# A minibinder for a LacI/GalR-like sensor domain

The target is the transcriptional regulator LacI/GalR-like sensor domain-containing protein from *Lentibacillus salicampi*.

Target sequence: MISRLFDYIDSGHEAMGNFCTKSEKLPTATFAVTDRLAIGAMSYLKEHGIKVPNNMAIAGIGNSEISQYLDPPLTTIDYKNEEAGTEAAKKILSVIHEKNSNKKIVLDYGLIIRDSV

Starting binder sequence: SRRIRVEIIVPPDEEVAPLDPPIKAAEAAIALIRLLRVEDYRIAIIDPDDTIEATLERVDGGWKLTVDDPRGRWVFFIRENSPNEVTVRVRRE

Predicted starting complex, target first:
Amino acid sequence: MISRLFDYIDSGHEAMGNFCTKSEKLPTATFAVTDRLAIGAMSYLKEHGIKVPNNMAIAGIGNSEISQYLDPPLTTIDYKNEEAGTEAAKKILSVIHEKNSNKKIVLDYGLIIRDSV
Amino acid sequence: SRRIRVEIIVPPDEEVAPLDPPIKAAEAAIALIRLLRVEDYRIAIIDPDDTIEATLERVDGGWKLTVDDPRGRWVFFIRENSPNEVTVRVRRE
Repeated sequence: MISRLFDYIDSGHEAMGNFCTKSEKLPTATFAVTDRLAIGAMSYLKEHGIKVPNNMAIAGIGNSEISQYLDPPLTTIDYKNEEAGTEAAKKILSVIHEKNSNKKIVLDYGLIIRDSV
Repeated sequence: SRRIRVEIIVPPDEEVAPLDPPIKAAEAAIALIRLLRVEDYRIAIIDPDDTIEATLERVDGGWKLTVDDPRGRWVFFIRENSPNEVTVRVRRE
């Protein structure tokens, strides 16, 4: 129950801490698959004196309303087809060729550039 | 504010879906290449189910992204065809 509302921010914070403490070198960039995960990561970095973007760039996904009000404002990805309701549908479906040929996964998205990178 | 089209070319013997960790890593790398000016990246990818580490390095003709995940090591070769179009070839090592 509680994990659905707090997990993404708390999970992002915890995941960022795991990367920073377990690696010999800090990541130069972090990409969180939702804006809320990115918020959690940014919170960890602030607590530990790691500057965004100067020490680590951060980007998220979703172009949530809050992303523009973060400090720094969050770079994020905007998918056009939100009416489809699933991430696979949001990423434009892959074109499937015959099994004897290469397959293609096609992504088409908007990149919303802000100061977190 | 910028539309980006990415084609990821997958060999016929590989099963990779759009939400799989290697594809998420490729998406992240492509976004970062267009925004940052450094030659090499150590990339953390944060996902509710997985935490993925990848390295992105400049190579002749483009970029090489290396991703370690439980299914194996994945290598992506990324070529920027234009400001808004990217081609990626993937294989498992």

Nothing here has been tested at the bench: every structure and every effect on binding is a model's prediction.

## The second strand and the helix

What happens with histidine in place of Arg42 and aspartate in place of Glu53, in the binder's second and third strands? Predicted binding stays about level. His42 keeps the backbone hydrogen bonds to the target's Thr28 and Ala29 and removes a positive charge near its Lys25, but the shorter Asp53 no longer reaches the target's Phe19. The effects may cancel. The starting design remains the parent sequence, the best so far, on which the next variant is built.

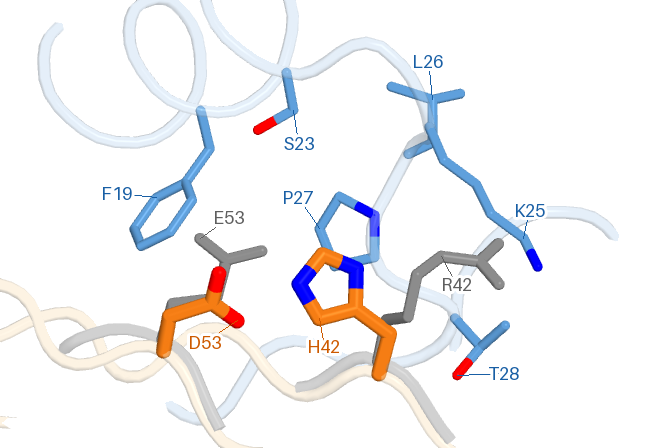
His42 and Asp53 near the target's Phe19, Lys25 and Pro27, with old side chains in gray, new ones in orange and target residues in blue. In every panel, a dashed line is a polar contact in that particular model; some don't hold up in repeat predictions, and the text doesn't count them.

What about phenylalanine in place of Leu32, in the binder's helix? This brings a predicted gain. Leucine only grazes the target's Ala29, whereas the ring settles against Ala29, Thr30, Ala57, Ala59 and Val117. These small side chains probably leave a hollow that the larger residue fills better. Phe32 joins the parent sequence.

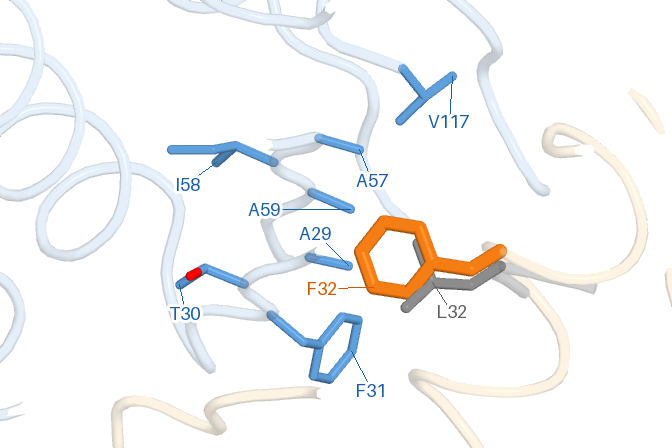
Phenylalanine in place of Leu32, among the target's Ala29, Thr30, Ala57, Ala59 and Val117.

## The first strand and its loop

How does the first strand take arginine in place of Ile4 and serine in place of Val6? The predicted loss is large. In the parent sequence, these positions pair through their backbones with the target's Tyr109 and Leu107, and their side chains cover those residues and Leu111. Neither replacement holds a steady contact, and the binder shifts position. Making both positions polar at once may undo the strand pairing.

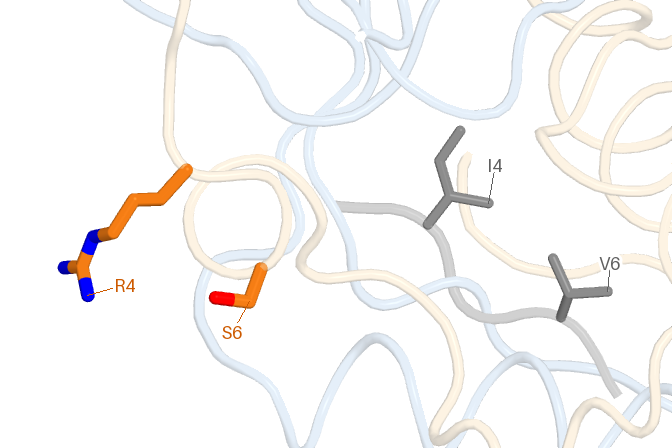
Arg4 and Ser6, with the old binder laid onto the new pose and no target residue near enough to draw.

And tyrosines in place of Pro11 and Pro12, in the following loop? They give a large predicted loss. Tyr11 meets the target's Lys104, while Tyr12 leaves Ser101 and Asn102 for Lys103 and Ile105. At the strand's other end, the binder loses its backbone bond to the target's Leu111 and its salt bridge to Asp108. Prolines restrict the backbone, so removing both may unsettle the neighboring strand.

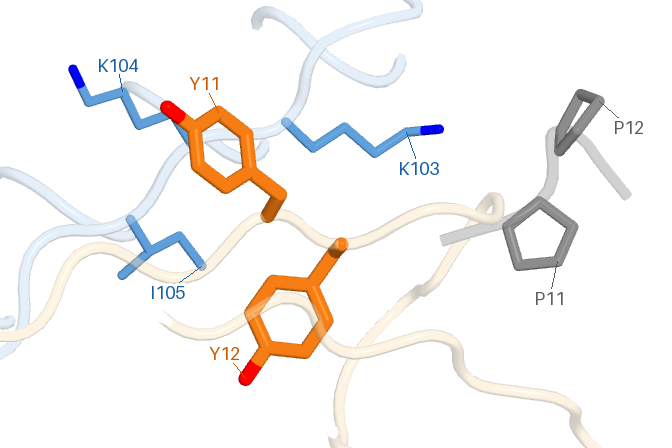
Tyr11 and Tyr12 beside the target's Lys103, Lys104 and Ile105, with the old binder laid onto the new pose.

## The helix and the strands around it

What comes of proline in place of Asp20 in the helix, with asparagine in place of Asp47 in the second strand? The outcome is a predicted loss. Asn47 still rests on the target's Val33, but Pro20 gives up the salt bridge to its Lys91. Proline also lacks the backbone hydrogen that helices rely on, making it the likelier cause, though the pair is not separated.

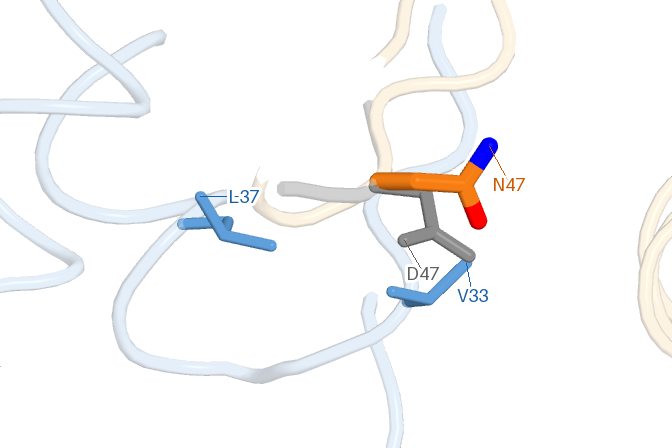
Asparagine in place of Asp47, near the target's Val33 and Leu37.

How does the binder fare with isoleucine in place of Arg2 in the first strand and tyrosine in place of Lys24 in the helix? The pair earns a predicted gain and is carried forward. Ile2 keeps the backbone bond to the target's Leu111, and Tyr24 lies on its Val33 as lysine did. Nearby, the binder's Ile23 picks up the target's Leu107, and Glu27 packs against Ile77 and Tyr79. The helix may sit more snugly, but neither mutation can claim that alone.

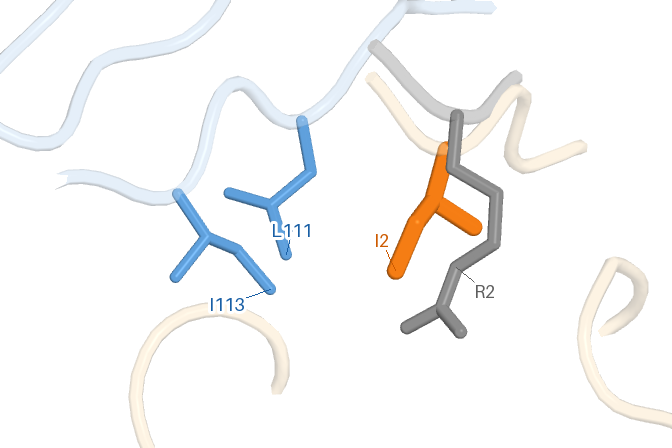
Isoleucine in place of Arg2, beside the target's Leu111 and Ile113.

What follows from arginine in place of Ile4, together with proline in place of Asp60 in a binder loop? A predicted loss follows. Arg4 stays paired with the target's Tyr109 but lets go of Leu111, and the binder's Val6 loses its packing against the target's Leu107. Position 60 has no lasting target contact either way, so any harm from proline would presumably act through the binder's fold.

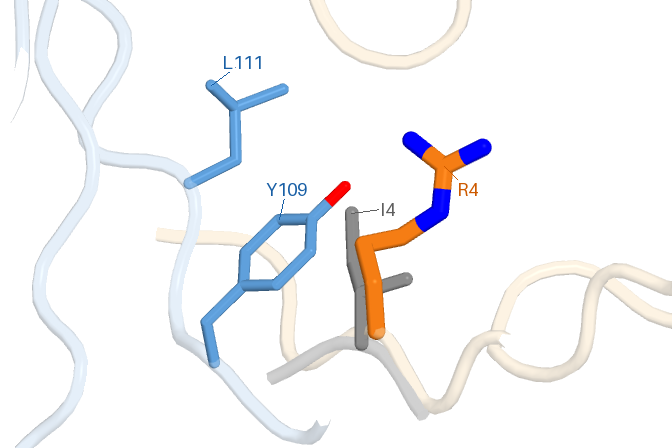
Arginine in place of Ile4, next to the target's Tyr109 and Leu111.

Is there room for phenylalanine in place of Arg5 in the first strand and isoleucine in place of Ala28 in the helix? The variant shows a predicted loss. Arginine lies along the target's Val106, while the ring merely brushes Leu107 and Asp108. Ile28 still meets the target's Phe31, but the binder's Ala31 and Phe32 each lose some packing, hinting that the extra bulk nudges the helix.

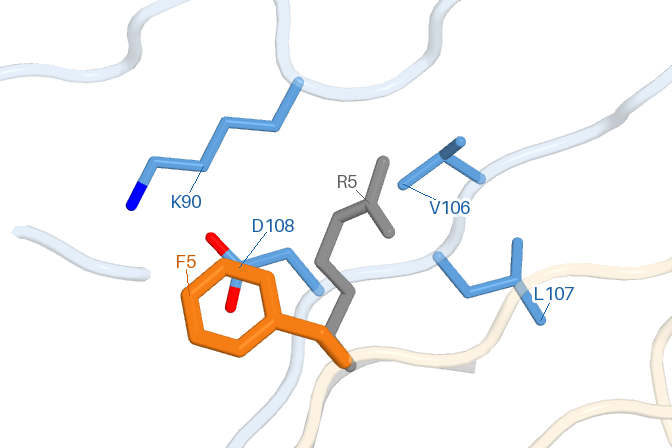
Phenylalanine in place of Arg5, near the target's Val106, Leu107 and Asp108.

What do aspartate in place of Glu7 and threonine in place of Tyr24 do? Together they produce a predicted loss. Asp7, in the first strand, keeps its charge but no longer forms the salt bridge to the target's Lys104. Thr24 hardly reaches the target's Val33. Both side chains are shorter, and lost reach at either position could explain the result.

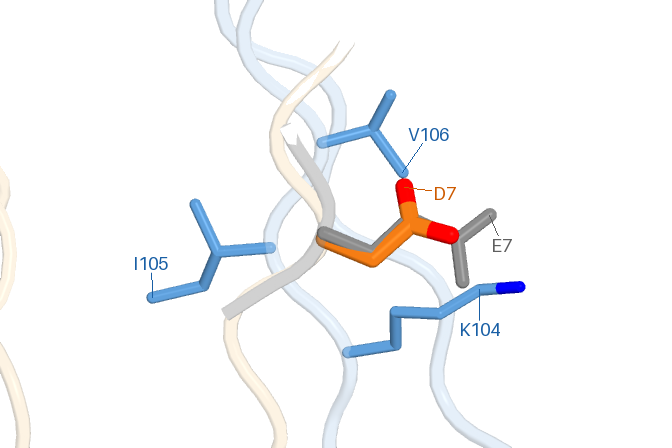
Aspartate in place of Glu7, beside the target's Lys104, Ile105 and Val106.

## Along the paired strands

How does the second strand respond to valine in place of Ile43 and glycine in place of Ala44? It registers a predicted loss. Position 43 makes only glancing contact before and after. Gly44 preserves the backbone bonds to the target's Ala29 and Phe31, but has no side chain to set against Phe19, Pro27 and Thr30. That missing packing, along with glycine's flexibility, is the plausible cause.

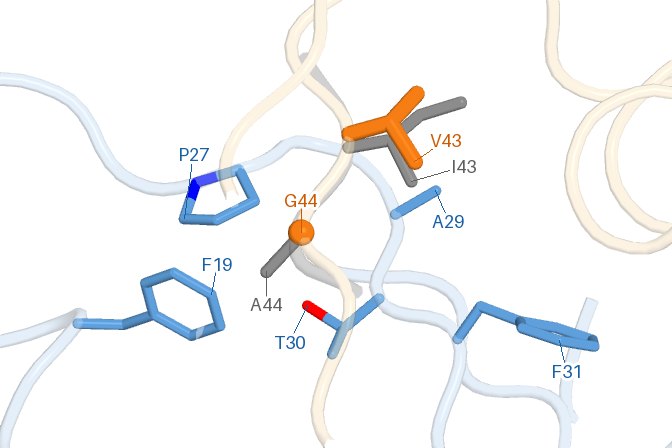
Val43 and Gly44 facing the target's Phe19, Pro27, Ala29, Thr30 and Phe31.

What about leucine in place of Val10 in the first strand and lysine in place of Tyr41 in the second? The prediction hardly moves, and the parent sequence stays. Leu10 retains the backbone bond to the target's Lys103 and extends to Ile105, with no evident benefit. Position 41 only skims the target's Thr28 with either side chain.

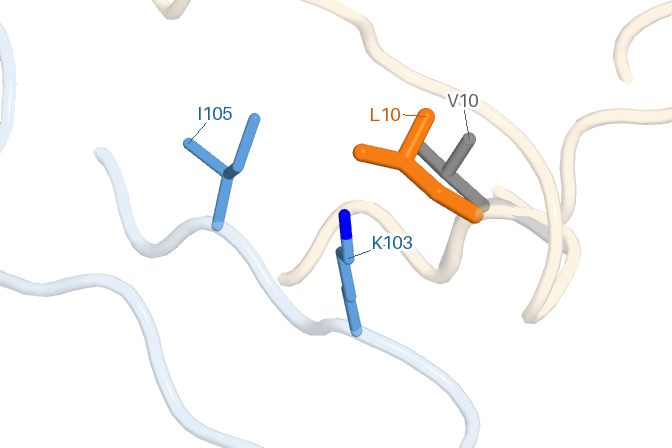
Leucine in place of Val10, by the target's Lys103 and Ile105.

Does phenylalanine in place of Pro12 matter on its own? Predicted binding is essentially unchanged, so proline stays. The ring lies against the target's Asn100 and Ser101, and the backbone hydrogen-bonds to Asn102. An aromatic residue is thus tolerated here, suggesting that the double tyrosine variant suffered from position 11 or from losing both prolines.

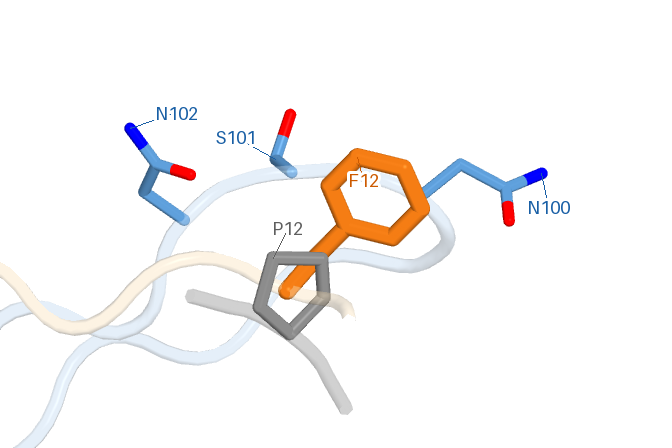
Phenylalanine in place of Pro12, alongside the target's Asn100, Ser101 and Asn102.

What results from valine in place of Ile8 in the first strand and threonine in place of Arg89 in the sixth? There is no clear predicted change, and neither is kept. Val8 holds the backbone pairing with the target's Ile105 and packs there instead of on Leu107. Both valine and isoleucine are branched residues suited to strands. Position 89 stays out of steady contact with the target.

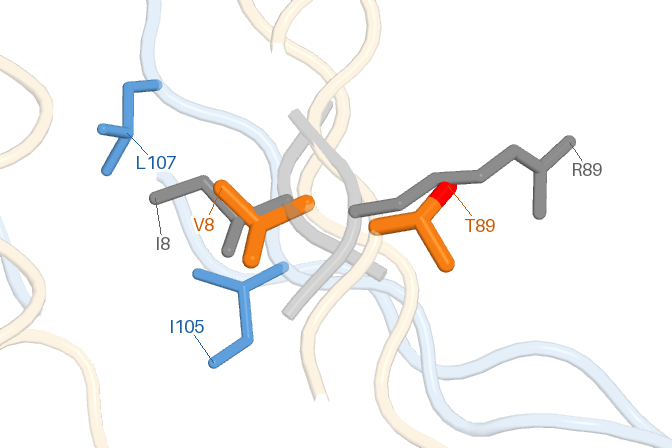
Val8 and Thr89, with the target's Ile105 and Leu107.

And leucine in place of Ile43 with methionine in place of Asp47, both in the second strand? The prediction is a draw, leaving the parent sequence as it is. Leu43 remains at the fringe of the target's Ala29, and Met47 leans on its Val33 just as aspartate does. That contact appears not to need a charge.

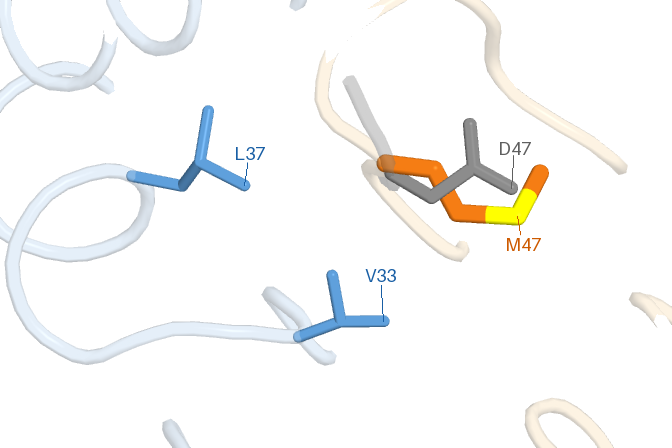
Methionine in place of Asp47, near the target's Val33 and Leu37.

## The helix face and its neighbors

How does the helix handle methionine in place of Glu27 and asparagine in place of Leu35? The variant is predicted to bind about as well, and is not carried forward. Met27 surrenders the hydrogen bond to the target's Tyr79 and the salt bridge to Lys91, but keeps Phe31 and Ile77 and adds Ile92 and Tyr109. Asn35 hydrogen-bonds to the backbone of the target's Val117. The new contacts may offset the lost ones.

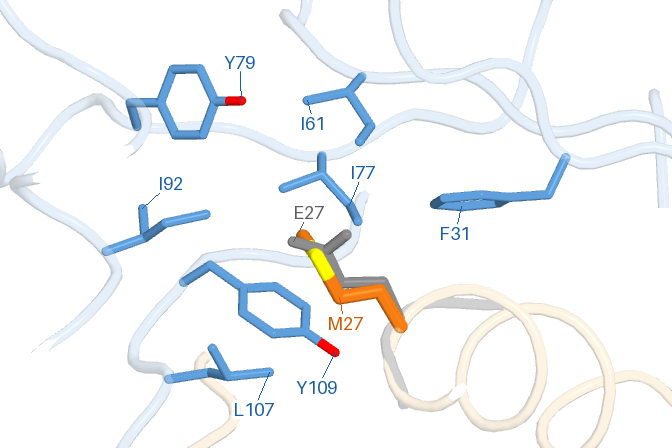
Methionine in place of Glu27, among the target's Phe31, Ile77, Tyr79, Ile92 and Tyr109.

What does arginine in place of Ile30, also in the helix, do? It leads to a predicted loss. Both side chains sit just at the edge of the target's Tyr109 and Leu111, so the contacts do not explain it. Perhaps isoleucine supports the binder's own packing, or a charge is unwelcome beside these nonpolar residues.

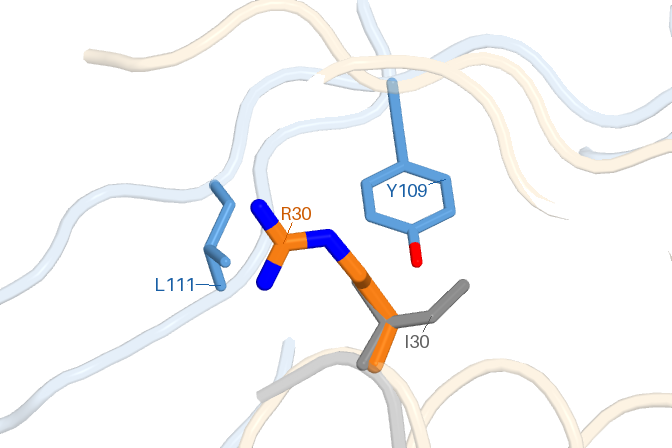
Arginine in place of Ile30, near the target's Tyr109 and Leu111.

What happens with threonine in place of Leu35 in the helix and leucine in place of Ala44 in the second strand? The result is a predicted gain, and both enter the parent sequence. Thr35 touches the target's Ile113 as well as Val117. Leu44 keeps the backbone pairing and meets the same target residues as alanine: Phe19, Pro27 and Thr30. It may fill that space more completely, which would fit the loss seen in the glycine variant, though the credit cannot be divided.

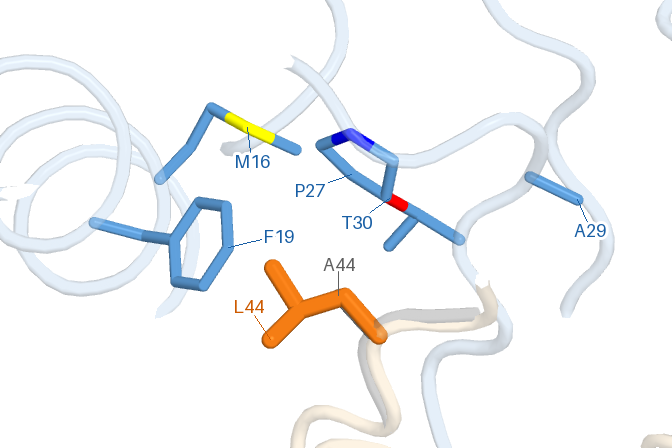
Leucine in place of Ala44, near the target's Met16, Phe19, Pro27 and Thr30.

## The contacts around the target's Tyr109

What does arginine in place of Ile4 do by itself? It makes little predicted difference, and isoleucine stays. Arg4 loses the target's Leu111 but keeps both the backbone bond and the packing with Tyr109, probably using its long hydrocarbon stem. The earlier losses involving Arg4 may therefore owe more to Ser6 and Pro60, or to the combinations, although their parent sequences differ.

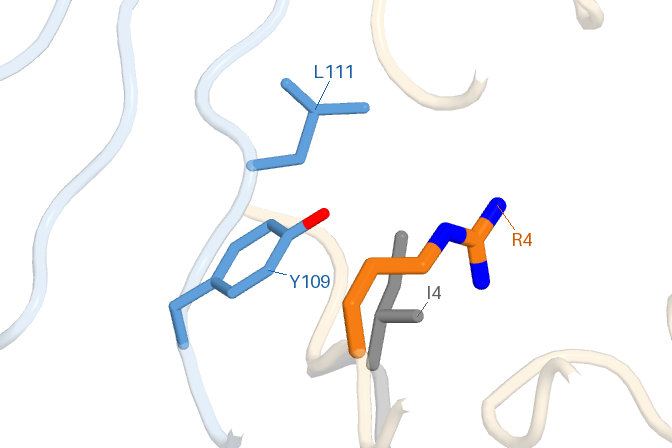
Arginine in place of Ile4, beside the target's Tyr109 and Leu111.

And arginine in place of Ile4 combined with glutamine in place of Glu27? This time there is a predicted loss. Since Arg4 alone is neutral in this parent sequence, suspicion falls on Gln27 or the pairing. Glutamine keeps the hydrogen bond to the target's Tyr79 and the contact with Phe31, but loses the Lys91 salt bridge and the packing on Ile77 and Tyr79. Methionine also lacks that salt bridge, so the trouble may be giving up the charge without enough nonpolar contact in return.

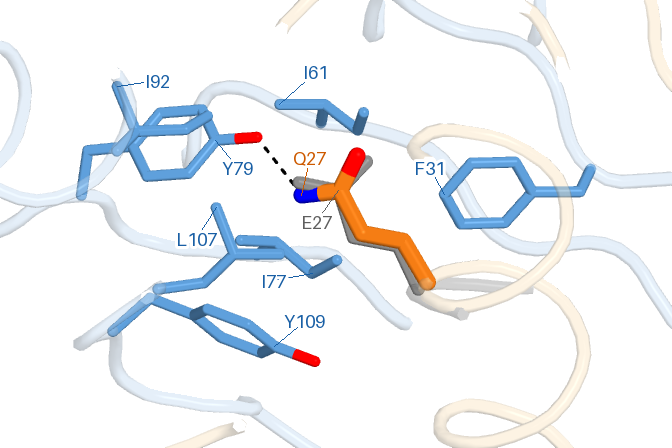
Glutamine in place of Glu27, among the target's Phe31, Ile77, Tyr79 and Leu107.

## What this target wants from a binder

The best design carries Ile2, Tyr24, Phe32, Thr35 and Leu44. It shows a large predicted gain over the start, with a confidently modelled interface.

Final binder sequence: SIRIRVEIIVPPDEEVAPLDPPIYAAEAAIAFIRTLRVEDYRILIIDPDDTIEATLERVDGGWKLTVDDPRGRWVFFIRENSPNEVTVRVRRE

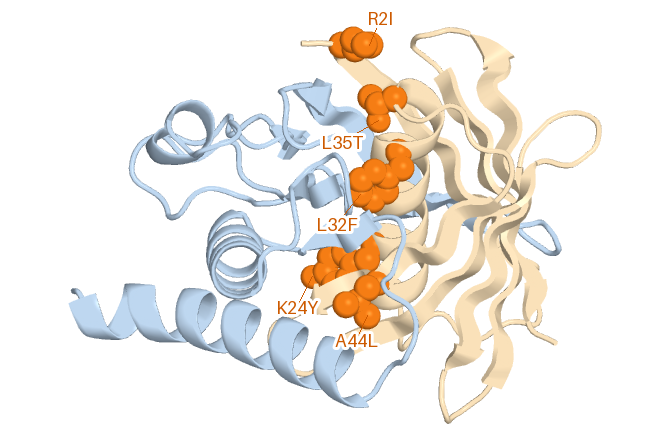
The whole final complex, with the target pale blue, the binder pale orange and side chains that differ from the start as orange spheres.

The predictions favor two strands paired with the target and a helix packed against it. The first strand, at binder positions 2 to 10, runs along the target's Lys103 to Leu111. It does well with branched nonpolar residues at 6 and 8 and a glutamate at 7 that reaches the target's Lys104, while position 4 accepts isoleucine or arginine. The second strand, at 42 to 46, pairs with the target's Thr28 to Val33, with leucine favored at 44, facing the target's Phe19.

In the helix, the clearest single preference is phenylalanine at 32, over the target's small alanines. Position 27 suits glutamate, or possibly methionine. Tyr24 and Thr35 belong to favored pairs, as do Ile2 and Leu44, so their individual worth is uncertain.

The predictions disfavor arginine at 30, making 4 and 6 polar together, and replacing both prolines at 11 and 12. With less certainty, since each comes with another mutation, they argue against proline at 20 or 60, glycine at 44, glutamine at 27, extra bulk at 5 and 28, and shorter side chains at 7 and 24.